# Designing a minibinder for a Pedobacter response regulator

The target was a response regulator from Pedobacter, possibly a single domain of it.

Target sequence: MKKSTSNKWSCAVVDDDATMVTVLENYISQISKLKLVGSYTDPKEALNKLGQGQEVDFLFLDIKMEISGLDMARMLRNKINHIIFITAYKQFALEAFQVHCDHYLVKPVDFSKFLSAINDVVKRKRRQEILTAGFESKETY

Starting binder, 83 residues: DEDEEEELLDEIFPLINNDKKVLGGNFLRIAVVYLADQTDDPRIYRRFLRRAREAILEKISNPEIAEEIIEDVKDDIREYFPD

A model of the two together, with the target as the first chain:
Amino acid sequence: MKKSTSNKWSCAVVDDDATMVTVLENYISQISKLKLVGSYTDPKEALNKLGQGQEVDFLFLDIKMEISGLDMARMLRNKINHIIFITAYKQFALEAFQVHCDHYLVKPVDFSKFLSAINDVVKRKRRQEILTAGFESKETY
Amino acid sequence: DEDEEEELLDEIFPLINNDKKVLGGNFLRIAVVYLADQTDDPRIYRRFLRRAREAILEKISNPEIAEEIIEDVKDDIREYFPD
């Protein structure tokens, strides 16, 4: 039975620095597995559009904005499968965990780190699934 | 200060408690980022790694998965404190 119906992960970008949004859009364009479905410099617009839309697989989200990225993550938690913070600030890392982020990247972020973070999220999600399903013991029927 | 280091670790490690899902995910990486903000003292990372190893080995029965998680933590530490 074929289980895959889509070959792309939907993603969105929110950062009030337009230069950073342009950089991330360029990185996303280089990754065939990703489909950009929105990019926003205005966190209020992002919250409105993402809150009303279909679920998104990846959200790349800055923290220090007029609406904090941490608050946005709390409001959007059930609309986003994976939240990756991309921010200049290390000090919010534990709070980011408490809103269930999947990764935390400290600016500057080059393409290699961006791609690696996505691959890490996928790898660690699969590992978590193995651990919660009990396959770690290698006992099978 | 060793007392300050233990206070940082005592803030972090209760968040792991009794949850294989936390250990298998991104939490330990996120904790390394937090520690890198809180201190420049490399001794914190040896203590963090020691406590992380203890938690991983206690909760994760598959030795290959446990070692994979431990190696990920070591790699995360090297990103902020290269040997």
């Amino acid at each position: 039975m074929k289980k895959s119906t889509s070959n792309k992960w939907s993603c969105a970008v929110v950062d009030d620095d337009a230069t950073m949004v342009t950089v991330l859009e360029n990185y996303i364009s280089q990754i065939s597995k990703l489909k950009l479905v929105g990019s926003y410099t205005d966190p209020k617009e992002a919250l409105n559009k993402l809150g009303q839309g279909q679920e998104v697989d990846f959200l790349f989200l800055d923290i220090k904005m007029e609406i904090s990225g941490l608050d946005m993550a709390r409001m959007l938690r059930n609309k986003i499968n994976h939240i990756i913070f991309i921010t200049a600030y290390k000090q919010f890392a534990l709070e980011a965990f408490q809103v269930h982020c999947d990764h935390y990247l400290v600016k500057p972020v080059d393409f290699s780190k961006f791609l690696s973070a996505i691959n890490d999220v996928v790898k660690r999600k699969r590992r978590q699934e193995i651990l919660t399903a009990g396959f770690e013991s290698k006992e099978t029927y | 200060d060793e007392d300050e280091e233990e206070e940082l670790l005592d803030e972090i490690f209760p968040l792991i408690n009794n949850d294989k899902k936390v250990l298998g995910g991104n939490f330990l990486r996120i904790a390394v980022v937090y520690l890198a903000d809180q201190t420049d003292d490399p001794r914190i990372y040896r203590r963090f790694l020691r406590r992380a190893r203890e938690a991983i080995l206690e909760k994760i029965s598959n030795p290959e998965i446990a070692e994979e998680i431990i190696e990920d933590v070591k790699d995360d530490i090297r990103e902020y404190f290269p040997d």

All structures and binding outcomes here were computed, and none was measured.

## Binder helix 5 and the start of helix 3

In the E68Y+D72Q design, predicted recognition of the target was far poorer than in the starting binder, which served as the first reference. On binder helix 5, E68 had formed a salt bridge with target R127, and D72 with target K123 and R127. With both neutralized, no reliable complex emerged, suggesting that this basic surface needed acidic partners.

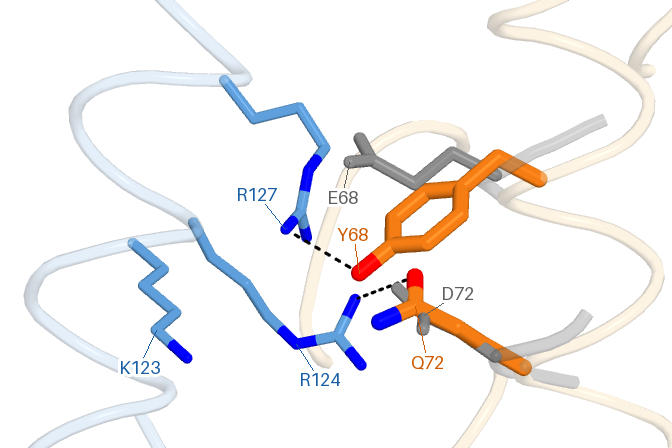
E68Y+D72Q near target K123, R124 and R127, with old side chains gray, new ones orange and target residues blue. Here and below, any dashes link polar atoms that lie close in one sampled model; the text follows the consensus of the predictions, so the two can differ.

The predicted outcome of N26Y+S61H for target engagement was essentially no change. Binder N26 had hydrogen-bonded to target R124 and the D102 backbone. Tyrosine still rested against both but bonded to the target's K125 backbone instead, perhaps an even trade. Binder loop residue 61 lost its faint contact with target E136.

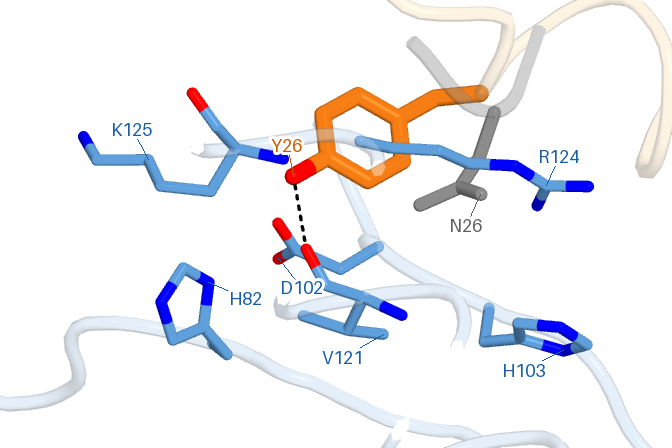
N26Y beside target D102, R124 and K125.

Relative to the reference, E68R+I69V seemed to disfavor complex formation in the prediction. Valine kept isoleucine's contact with target R127, whereas arginine at binder position 68 only grazed it. Replacing a salt bridge with like charges was the likelier cause.

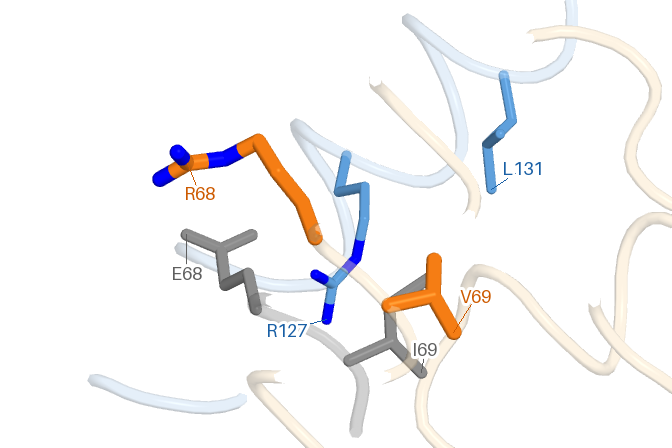
E68R+I69V near target R127 and L131.

## Binder helix 2 and neighboring contacts

For G24A+S61D, expected binding was stronger, and this design became the reference. Alanine kept glycine's backbone hydrogen bond to target R127, while D61 made no lasting contact. On binder helix 3, I30 gained target L94 and Y104, and A36 reached target K90, although binder E11 left L94. Alanine may have steadied helix 2, but neither replacement was tested alone.

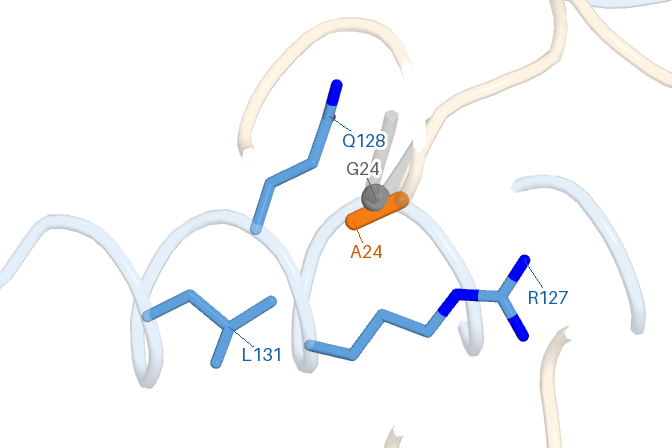
G24A beside target R127, Q128 and L131.

N26Y+N62F was classed as sharply reducing predicted affinity. Binder N26 had bonded to the backbone of target C101 and D102, and binder N62 had brushed target L131. The new design had no dependable placement. Since N26Y had been tolerated earlier, N62F or the changed background may have been responsible.

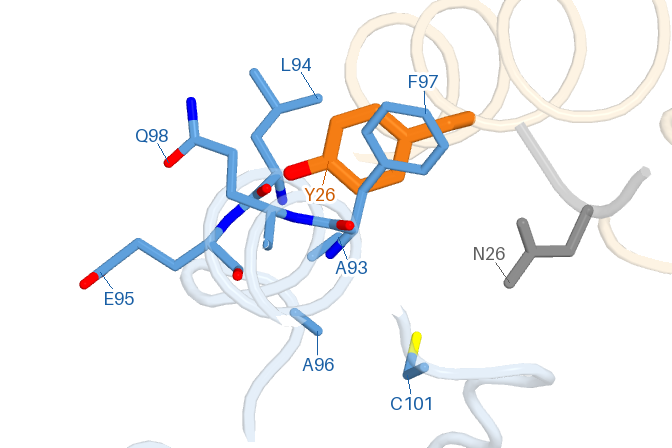
N26Y, with the variant laid onto the earlier design's pose, near target L94, F97 and C101.

The V22R design was predicted to associate less readily than the reference. Arginine lay against target F97, which valine had only skimmed, but binder I30 lost target L94 and Y104, and binder E68 lost target K123. A long, charged side chain beside this hydrophobic patch may have unsettled the neighboring helices.

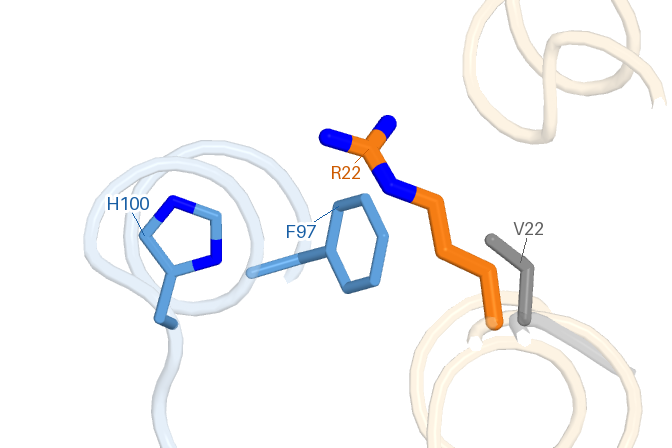
V22R beside target F97 and H100.

In the N26E+E68R design, modelled recognition was far poorer, with no convincing bound arrangement. Binder N26 had contacted acidic target D102, and binder E68 had paired with basic target R127. Each replacement could have introduced repulsion, and their effects could not be separated.

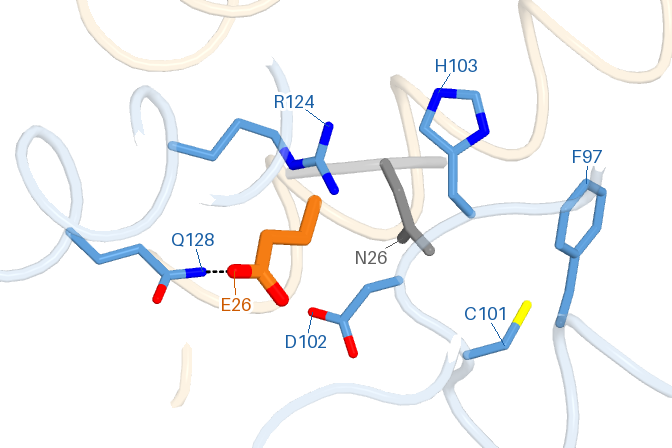
N26E near target C101, D102 and R124.

## The target's H103–Y104 strand and the R127 helix

The computed outcome of R29K+I69L was a large loss of engagement. Binder R29 had leaned on target H103 and bonded to the Y104 backbone, while binder I69 had rested on target R127. Both replacements were conservative, yet no reliable complex was found. Shape may have mattered, but the contacts did not identify the cause.

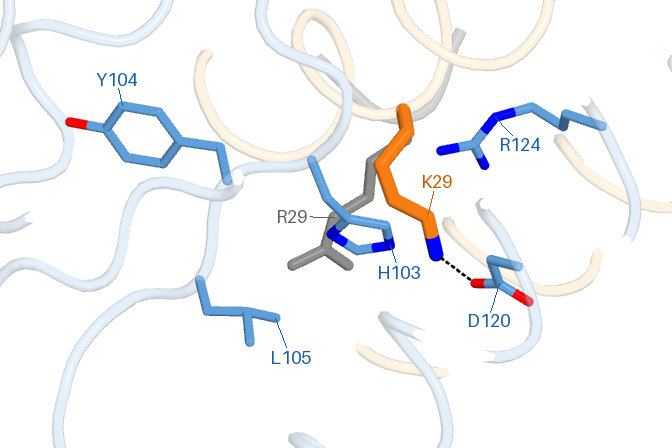
R29K near target H103, Y104 and R124.

R29Y appeared to favor complex formation in the model, and it became the reference. Tyrosine retained arginine's contact with target H103 and its hydrogen bond to the Y104 backbone, and added packing against Y104. An aromatic ring probably suited this aromatic stretch of strand, enough to outweigh the lost salt bridge between binder D76 and target R124.

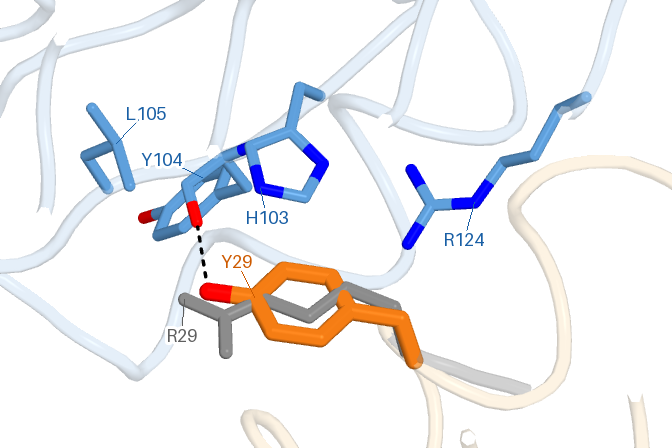
R29Y beside target H103, Y104 and L105.

For K20H+A36S, expected binding was on par with the reference's. Histidine on binder helix 2 kept lysine's contact with target L131 but lost F135. Serine on helix 3 hydrogen-bonded to target K90, where alanine had simply packed. These changes may have been minor or offsetting.

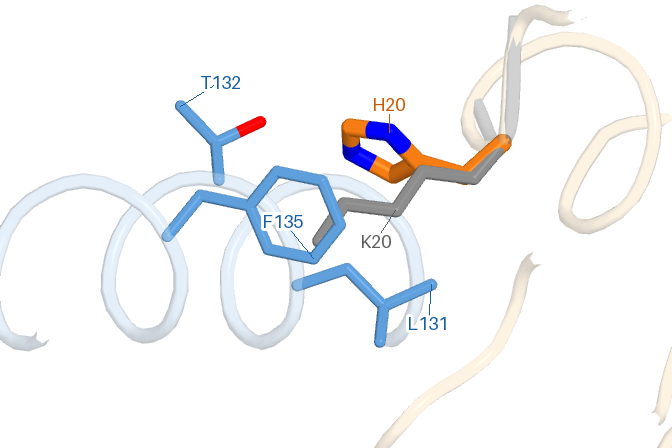
K20H near target L131, T132 and F135.

F27L+Y29I fell among the designs with greatly reduced predicted affinity, and its placement was uncertain. Binder F27 had contacted target F97, and binder Y29 target H103 and Y104. Isoleucine could offer neither tyrosine's ring nor its hydroxyl, a plausible explanation, although the pair left F27L's share unknown.

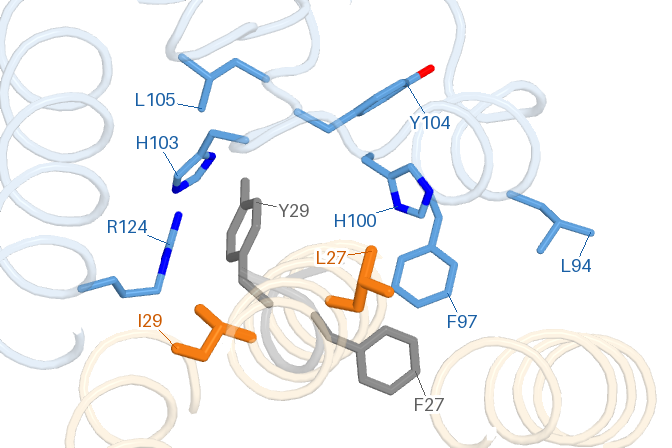
F27L+Y29I near target F97, H103 and Y104.

The E68Q+I69D design was expected to associate far less readily than the reference. Glutamine hydrogen-bonded to target R127, and aspartate took over the salt bridge in place of isoleucine's nonpolar contact. However, binder K21 and A24 lost their backbone bonds to target Q128 and R127, and binder D76 sat near the like-charged target D120. Moving the acid along one position apparently disturbed the wider fit.

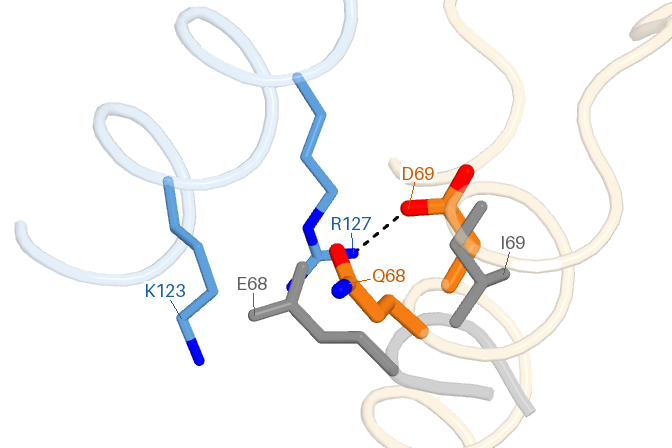
E68Q+I69D beside target K123 and R127.

In the K21N design, predicted recognition was intact, and the reference was kept. Binder position 21 bonded to target Q128 through the backbone both before and after, which probably explained the tolerance.

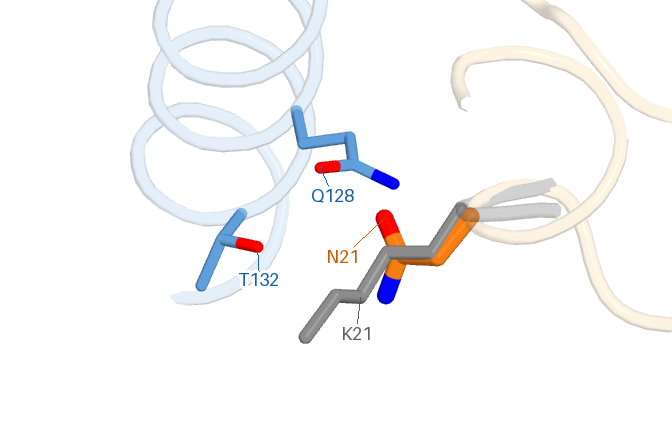
K21N near target Q128 and T132.

The modelled outcome of D1S+Y29R was a loss of engagement. Binder residue 1 had no lasting target contact in either form. Arginine kept target H103 but lacked tyrosine's packing and hydrogen bond at Y104, and binder I30 lost target L94 and Y104. This agreed with the earlier gain from R29Y alone.

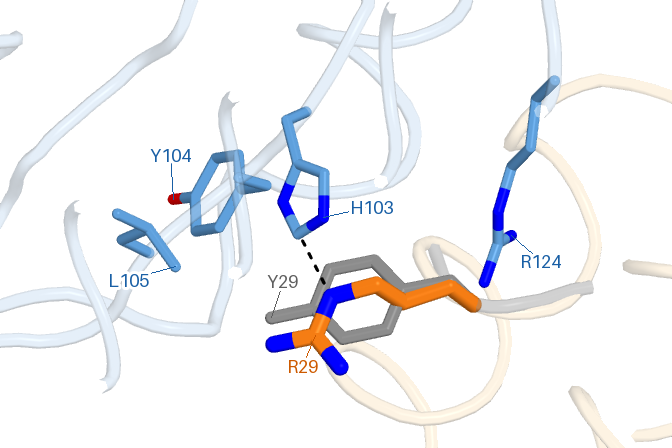
Y29R beside target H103, Y104 and L105.

## Binder helices 3 and 4 and the target's K90–F97 surface

F27G+I69V seemed to favor the modelled complex, and this design became the reference. Glycine scarcely reached target F97, against which phenylalanine had rested, and valine preserved the contact with target R127. Binder I12 on helix 1 gained target L94. Removing bulk may have let the helices settle, but neither replacement could be credited alone.

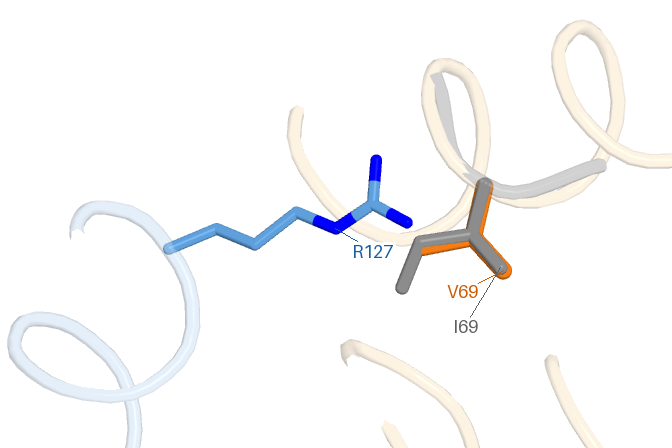
I69V beside target R127.

For D1S+A31L, expected binding was weaker than the reference's. Binder residue 1 again stayed clear of the target, while leucine reached target F97, which alanine had not. Binder L15 also gained F97, but binder I12 lost target L94, and binder N26 and Y29 lost their bonds to the target's C101 and Y104 backbone. The added bulk may have shifted helix 3.

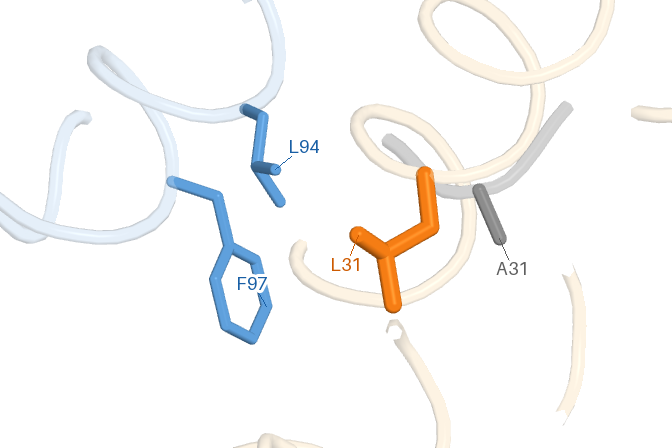
A31L near target L94 and F97.

A31L+D37S was classed as lowering predicted affinity. Serine kept aspartate's contacts with target K90 and Q91. Leucine again met target F97, and binder I12, N26 and Y29 suffered the same losses. The repetition implicated A31L, although it was never tested alone.

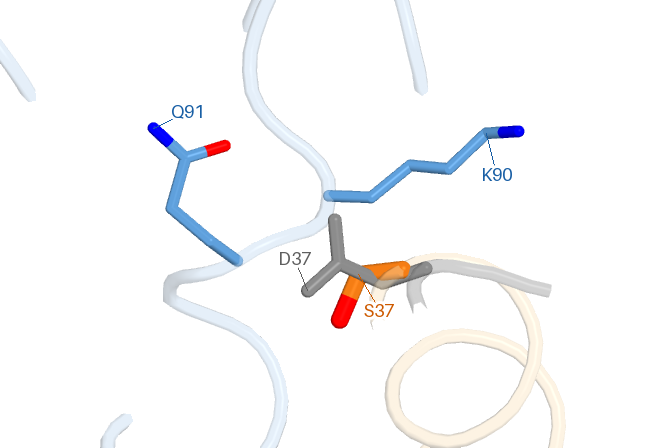
D37S beside target K90 and Q91.

The A36W+V69T design was predicted to associate about as readily as the reference, which was retained. Tryptophan kept alanine's contact with target K90 and added V106, while threonine made less contact with target R127 than valine had. Binder I30 also lost target L94 and Y104, so gains and losses may have cancelled.

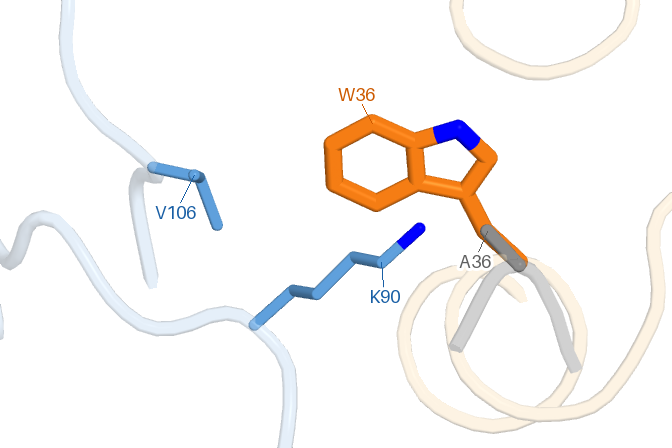
A36W near target K90 and V106.

In the I56V design, computed recognition was intact, and the reference stood. Neither side chain at this position on binder helix 4 made lasting target contact, so removing a methyl group probably mattered little.

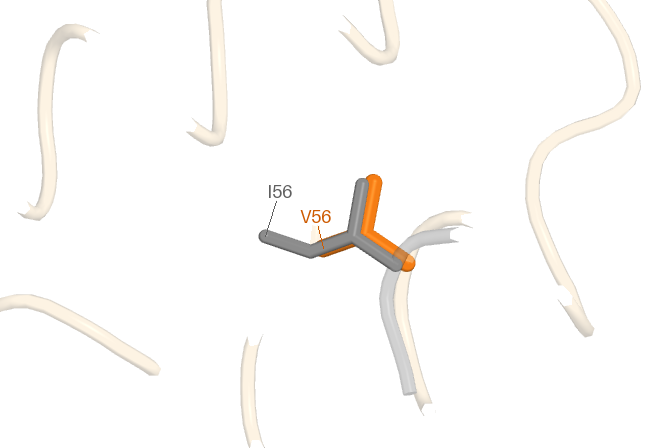
I56V, with no target residue close enough to be drawn.

## The assembled interface

The best design carried G24A+F27G+R29Y+S61D+I69V. Its predicted binding was far better than the starting binder's, and its interface was modelled with confidence.

Final binder: DEDEEEELLDEIFPLINNDKKVLAGNGLYIAVVYLADQTDDPRIYRRFLRRAREAILEKIDNPEIAEEVIEDVKDDIREYFPD

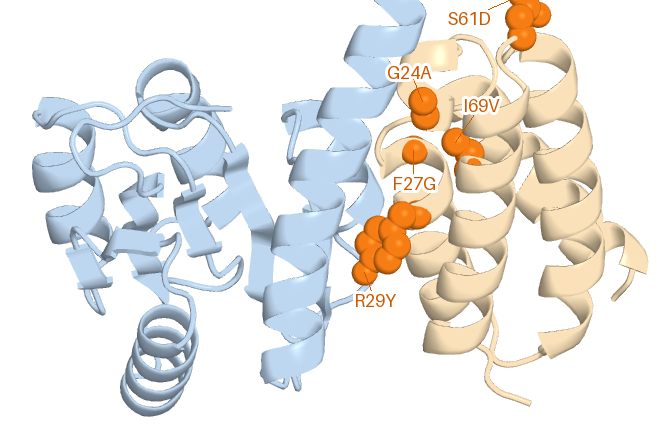
The whole final complex, with the target pale blue, the binder pale orange and side chains that differ from the start as orange spheres.

## What this target wants

The predictions favored nonpolar cover for target A93, L94, F97 and Y104, supplied by binder I12, L15, V22, I30, V33 and Y34. The clearest single gain was tyrosine at binder position 29, which combined packing on target H103 and Y104 with a hydrogen bond to the strand's backbone. Small residues at binder positions 27 and 31 accompanied the best result, whereas reaching target F97 with R22 or L31 came with losses elsewhere.

Opposite target K123 and R127, the predictions favored acids at binder positions 68 and 72, with valine or isoleucine at 69. Every design that replaced E68 fared worse, though each carried a second replacement. Binder N26 and the backbone at positions 21 and 24 supplied hydrogen bonds that were best preserved, while the side chains at 20, 21, 36 and 56 tolerated the replacements tried.

The changes to avoid, on these predictions, were removing or relocating the helix 5 acids, giving up Y29, and adding bulk near target F97 at the expense of existing contacts.